Designing a minibinder for a molybdate-binding protein

The target is the molybdate transport system substrate-binding protein of Afipia sp. GAS231.

Target sequence: MIITSSAFGAELVVMSSVGARSVMDELGPQFERASGVVLSFRYDTAAALQRAMEDGARFDVAVLTSPVMSVLTAANKIAGADQSTFASALIAVAVKHGAAKPDISTREMFVQTLLSADKISYAKEGASGQHFQRVLKQLNLDEALRDKLLPMTGAKEIEAVADGLATLGVQLTSEILPVKGVDLVGPFPGDLQNRTELKIAVSTESKSTDLARRFIAYATSSAAAEVIRAKGMIPP

Starting binder: SLDDAIKADKAQVKSMPIVVAFMYKKYQKKKNSGKSSPAEVAKAKRDLIEAIKDYIADIKKYIKKLKEKLKQQ

All structures and binding effects here are model predictions, not experimental findings.

1. The starting binder is the first parent. In its first helix, Gln12 rests on target Pro151 and Met23 on target Lys156. Would it bind better or worse after the swaps Gln12Glu and Met23Gly? Result: neither; predicted binding is similar, so the parent stays. Glu12 keeps the proline contact and adds a salt bridge to target Lys124, but Gly23 makes no lasting contact and binder Lys26 stops packing against target Glu159. Gains and losses may cancel.

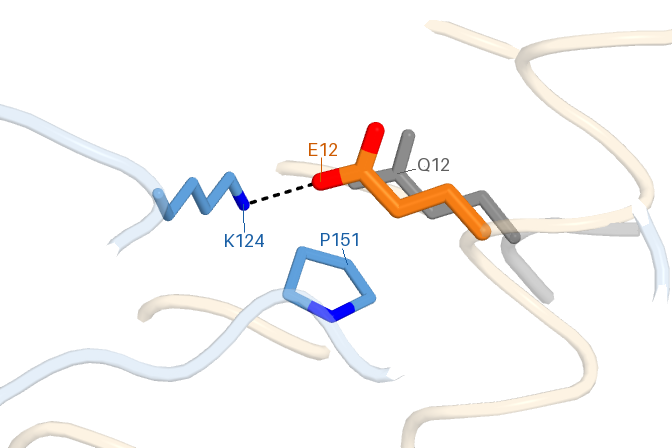
Gln12Glu near target Lys124 and Pro151, with the old side chain gray, the new one orange and target residues blue. Each close-up shows one of several predicted models, with close polar atoms joined by dashes; a bond that most other predictions lack is treated as absent in the text.

2. Binder Ala8 grazes target Arg146. Would one expect the Ala8Pro mutant to bind less well than the parent? Result: yes, weaker binding is expected, and the swap is dropped. The mutant cannot be placed reliably on the target. Proline lacks a backbone hydrogen-bond donor and probably disturbs the first helix.

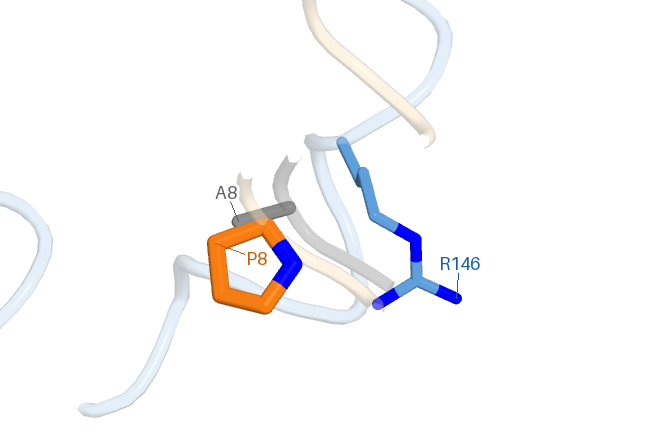
Ala8Pro beside target Arg146.

3. Binder Phe22 lies against target Met152, Ala160, Asp163 and Leu165, while Ile49, in the binder's second helix, has no stable target contact. Are Phe22Leu and Ile49Lys together a gain, a loss or a wash? Result: a predicted wash, so the parent remains. The binder shifts, and its Leu22 and Val19 leave target Met152 for Leu150. The smaller hydrophobic side chain seems to find an alternative fit. Binder Lys49 still has no steady partner on the target.

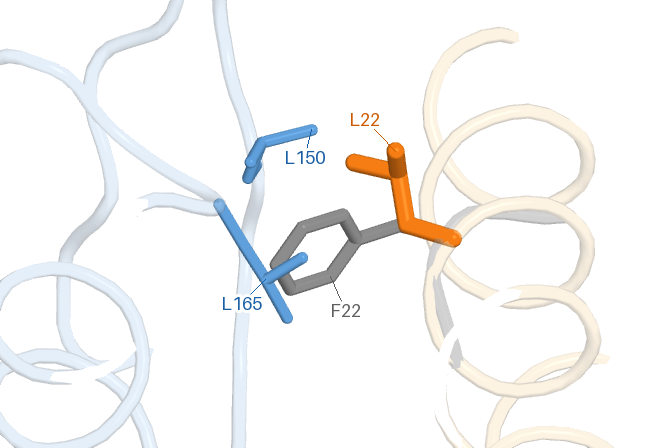
Phe22Leu near target Leu150 and Leu165, with the parent overlaid on the new pose.

4. Binder Lys7 brushes target Arg146, and binder Ile18 sits on target Leu150 and Leu165. What happens with Lys7Gln and Ile18Met? Result: predicted binding is roughly unchanged, and neither swap is kept. Gln7 remains marginal, while Met18 holds both leucines and also reaches target Lys119. One sizeable hydrophobic side chain can apparently stand in for another here.

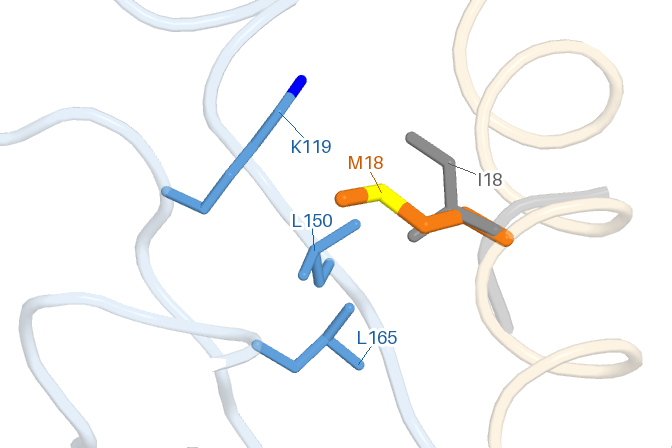
Ile18Met with target Lys119, Leu150 and Leu165.

5. The ring of binder Phe22 covers the mostly nonpolar patch around target Met152, Ala160 and Leu165. Would binding be better or worse after Phe22Gln? Result: far worse, by prediction, so Phe22 stays. No convincing bound structure emerges. A polar amide is probably a poor replacement for the ring's broad hydrophobic face.

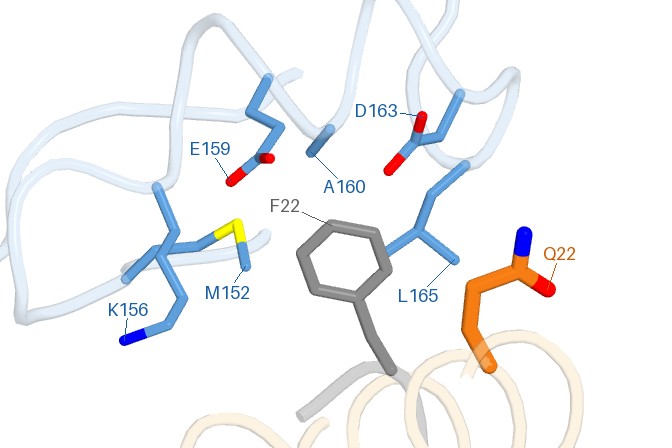
Phe22Gln with target Met152, Ala160, Asp163 and Leu165.

6. Binder Ser15, in the first helix, lightly touches target Leu149, Leu150 and Pro151. Is the Ser15Trp mutant expected to bind less well than the parent? Result: yes, much weaker binding is predicted, and the parent stands. The modelled complex is uncertain, likely because tryptophan is too bulky for a spot where the helix runs so close to the target.

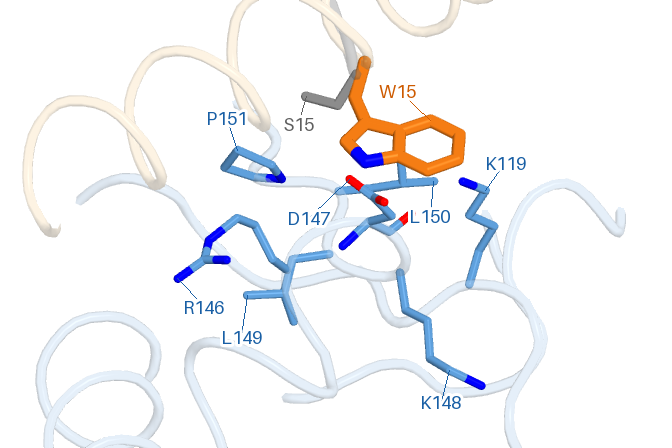
Ser15Trp overlaid on the parent's pose, near target Leu149, Leu150 and Pro151.

7. Binder Ser15 skims the target strand at Pro151, and Asp54, in the binder's second helix, only just reaches target Lys124 and Thr153. Ser15Ala with Asp54Glu: gain, loss or wash? Result: a predicted gain, and this mutant becomes the parent. Ala15 packs against Pro151, while Glu54 forms a salt bridge with Lys124 and leans on Thr153. A methyl group suits proline's nonpolar ring, and glutamate reaches farther than aspartate, so either swap or both could be responsible.

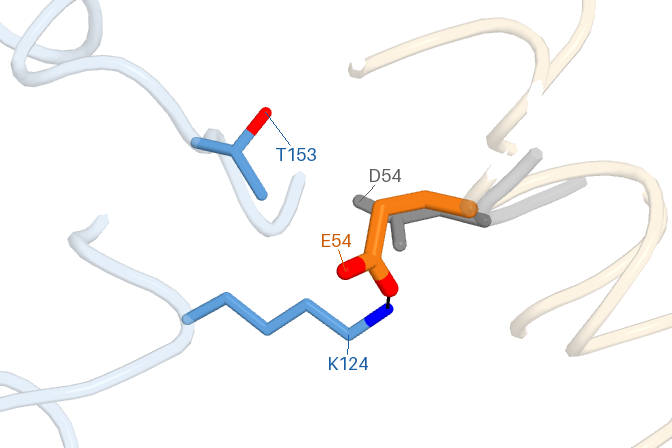
Asp54Glu with target Lys124 and Thr153.

8. Binder Ala15 now rests on target Pro151. What happens to binding with Ala15Gly? Result: it is predicted to weaken greatly, so Ala15 stays. Gly15 hardly meets the strand. Although some contacts form elsewhere, binder Ile18 loses target Leu165, and binder Phe22 loses target Met152 and Ala160. Removing the methyl probably costs both packing and helix stability.

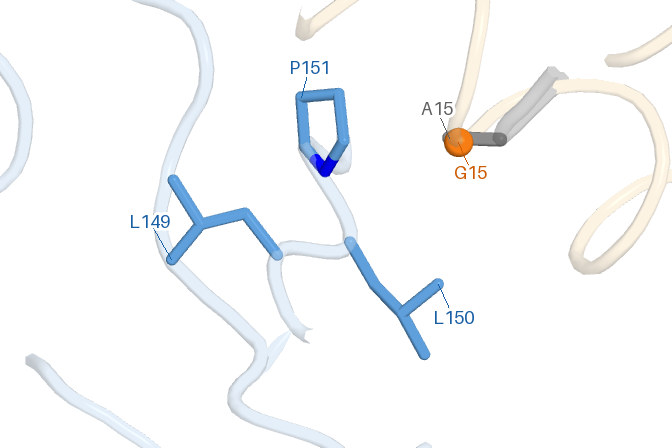
Ala15Gly with target Leu149, Leu150 and Pro151.

9. Ala15Ile enlarges the same binder side chain that meets target Pro151. Would binding be better or worse? Result: far worse in the prediction, and the swap is discarded. The mutant has no dependable placement. Taken with the serine, tryptophan and glycine versions, this suggests room for a small side chain and little more.

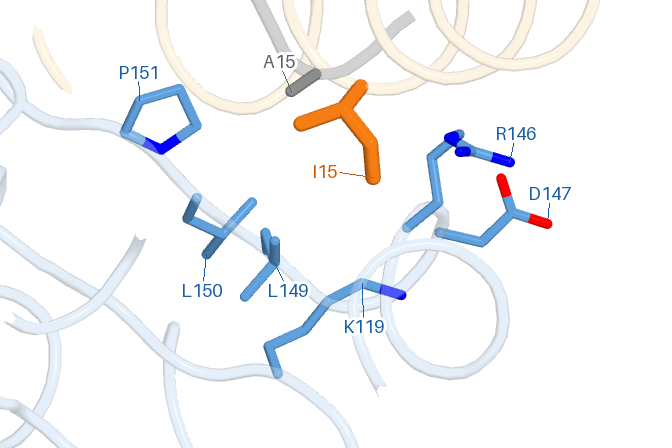
Ala15Ile near target Leu149, Leu150 and Pro151.

10. In this parent, binder Phe22 contacts target Met152, Glu159, Ala160, Asp163 and Leu165. Would one expect Phe22Tyr to bind less well? Result: no, far better binding is expected, and the mutant is the new parent. Tyr22 keeps most of the packing and hydrogen-bonds to Asp163, though binder Ile18 loses target Leu165. The likely advantage is a ring that covers the nonpolar patch while its hydroxyl meets the neighboring carboxylate.

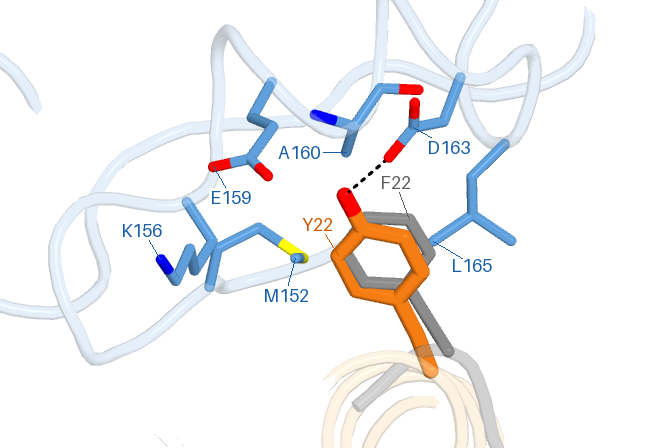
Phe22Tyr with target Met152, Ala160, Asp163 and Leu165.

11. Binder Tyr22 covers that patch, and one turn along, binder Lys26 forms salt bridges with target Glu159 and Asp163. Do Tyr22Lys and Lys26Tyr make a gain, a loss or a wash? Result: a large predicted loss, so the parent is kept. No reliable complex is found. The exchange presumably puts a charge on nonpolar surface while depriving the two acids of their original partner, though the effects cannot be separated.

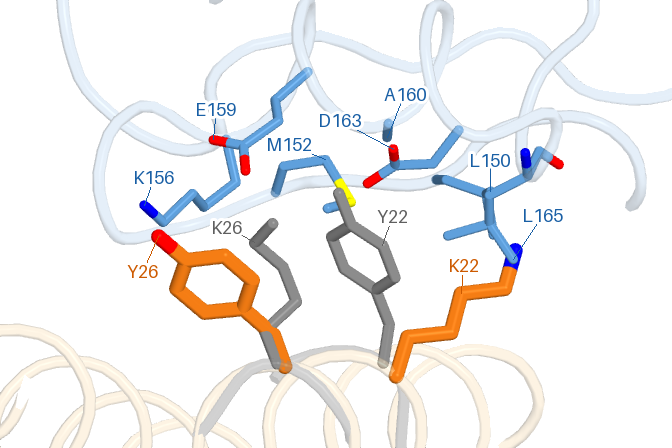
Tyr22Lys and Lys26Tyr overlaid on the parent's pose, near target Met152, Glu159, Asp163 and Leu165.

12. Binder Lys7 grazes target Arg146, while binder Tyr22 both packs against and hydrogen-bonds to target Asp163. What happens with Lys7Gln and Tyr22Ile? Result: predicted binding gets much weaker, and both swaps are dropped. The binder's placement becomes uncertain. Since Lys7Gln appears tolerated in mutant 4, suspicion falls on isoleucine, which offers neither ring nor hydroxyl.

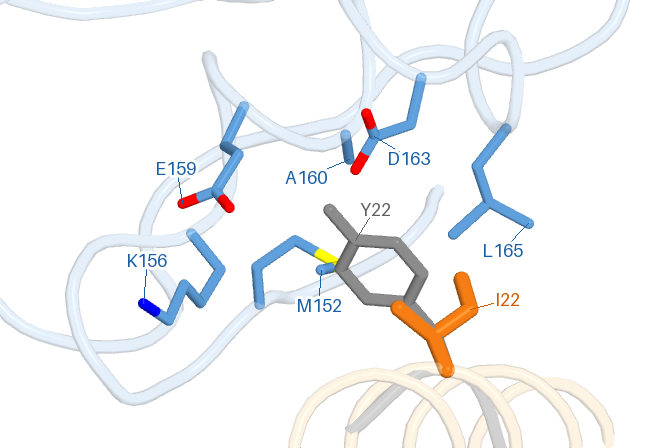
Tyr22Ile overlaid on the parent's pose, near target Met152, Ala160, Asp163 and Leu165.

13. Binder Met23 lies along target Lys156. Binder Glu54 touches target Lys124 and Thr153, close to the like charge of target Glu125. Would binding be better or worse after Met23Arg and Glu54Gln? Result: far worse, as modelled, leaving the parent in place. Both new residues keep the old packing partners, so the contacts do not explain the drop. Repulsion between Arg23 and target Lys156 is one possibility.

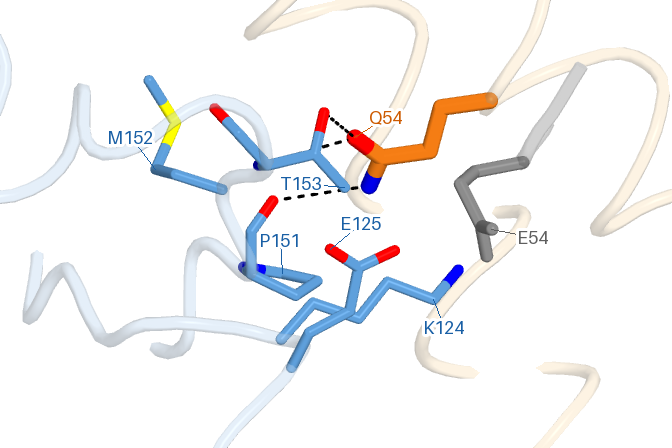
Glu54Gln with target Lys124, Glu125 and Thr153.

14. Binder Ile18 packs against target Leu150. Is the Ile18Ser mutant expected to bind less well than the parent? Result: yes, much weaker binding is predicted, so Ile18 stays. Ser18 merely brushes target Leu165, although binder Lys7 now settles onto target Arg146. A small polar residue probably cannot cover the leucine surface as isoleucine or methionine can.

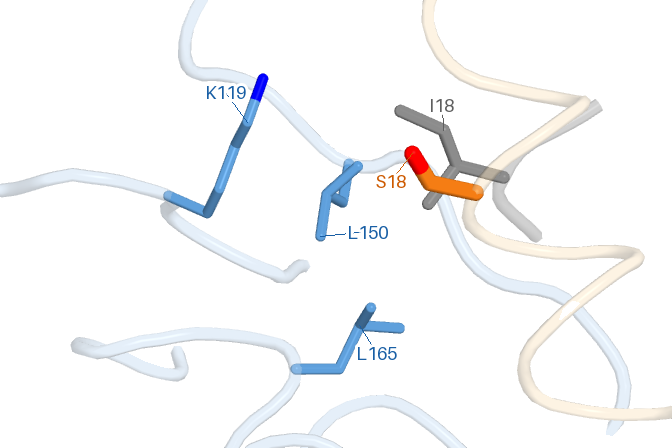
Ile18Ser with target Lys119, Leu150 and Leu165.

15. In the binder's second helix, Lys43 lies near the similarly charged target Lys156, and Ala51 skims target Thr153. Lys43Arg with Ala51Leu: gain, loss or wash? Result: a large predicted loss, and neither swap is kept. Arg43 finds no lasting target partner, and Leu51 still only skims Thr153. Binder Asp47 loses its salt bridge to target Lys156, and binder Glu54 its packing on Thr153. The bulkier residues may unsettle how this helix sits, but neither can be singled out.

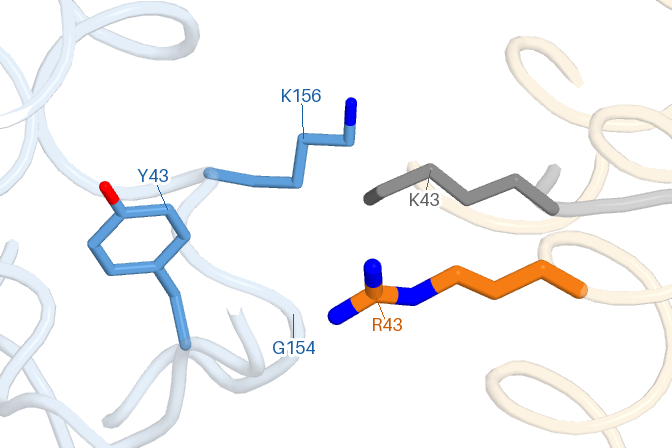
Lys43Arg with target Tyr43, Gly154 and Lys156.

16. Binder Glu54 rests on target Lys124 and Thr153 near target Glu125, and binder Asp58 forms a salt bridge with that same lysine. What happens with Glu54Ala and Asp58Asn? Result: predicted binding improves, and both swaps are kept. Ala54 packs against Lys124 and Asn58 hydrogen-bonds to it. Binder Met16 now touches it too, and binder Gln12 gains a hydrogen bond to target Tyr122. Shedding negative charge near Glu125 may help the helices settle, though neither swap is tested alone.

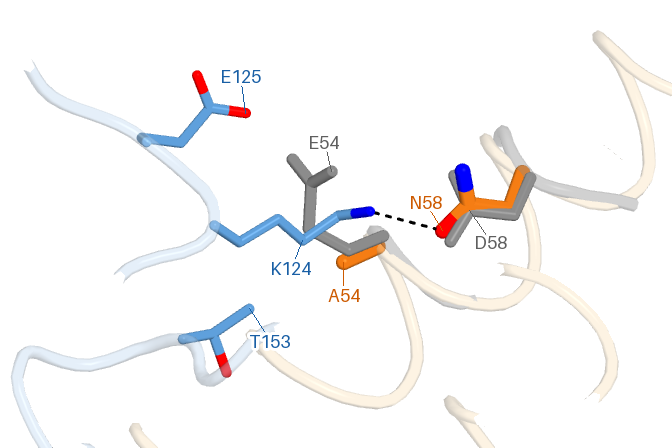
Glu54Ala and Asp58Asn with target Lys124, Glu125 and Thr153.

The best design overall is mutant 16, which is predicted to bind far better than the starting binder, with a confidently modelled interface. Its net swaps are Ser15Ala, Phe22Tyr, Asp54Ala and Asp58Asn.

Final binder: SLDDAIKADKAQVKAMPIVVAYMYKKYQKKKNSGKSSPAEVAKAKRDLIEAIKAYIANIKKYIKKLKEKLKQQ

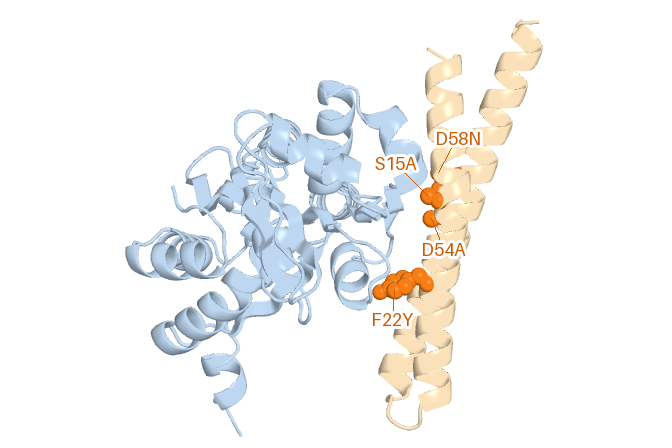
The final complex, with the target pale blue, the binder pale orange and side chains that differ from the start as orange spheres.

What does this target want from a binder? The predictions favor a first helix with a hydrophobic face against target Leu150, Pro151, Met152 and Leu165. Binder position 22 does best with tyrosine, which combines ring packing with a hydrogen bond to target Asp163. Position 15 suits a small side chain such as alanine, and position 18 a larger hydrophobic one such as isoleucine or methionine. Binder Val19 adds packing on target Met152.

Around this core, the favored design pairs binder Lys26 with target Glu159 and Asp163, and binder Asp47 with target Lys156. It surrounds target Lys124 with neutral binder residues: Gln12, Met16, Ala54 and Asn58.

In the binder, the predictions disfavor proline at 8, glycine or bulky residues at 15, serine at 18, and glutamine at 22, probably along with lysine or isoleucine there. They also count against Arg23 with Gln54, and Arg43 with Leu51, although these are judged only as pairs.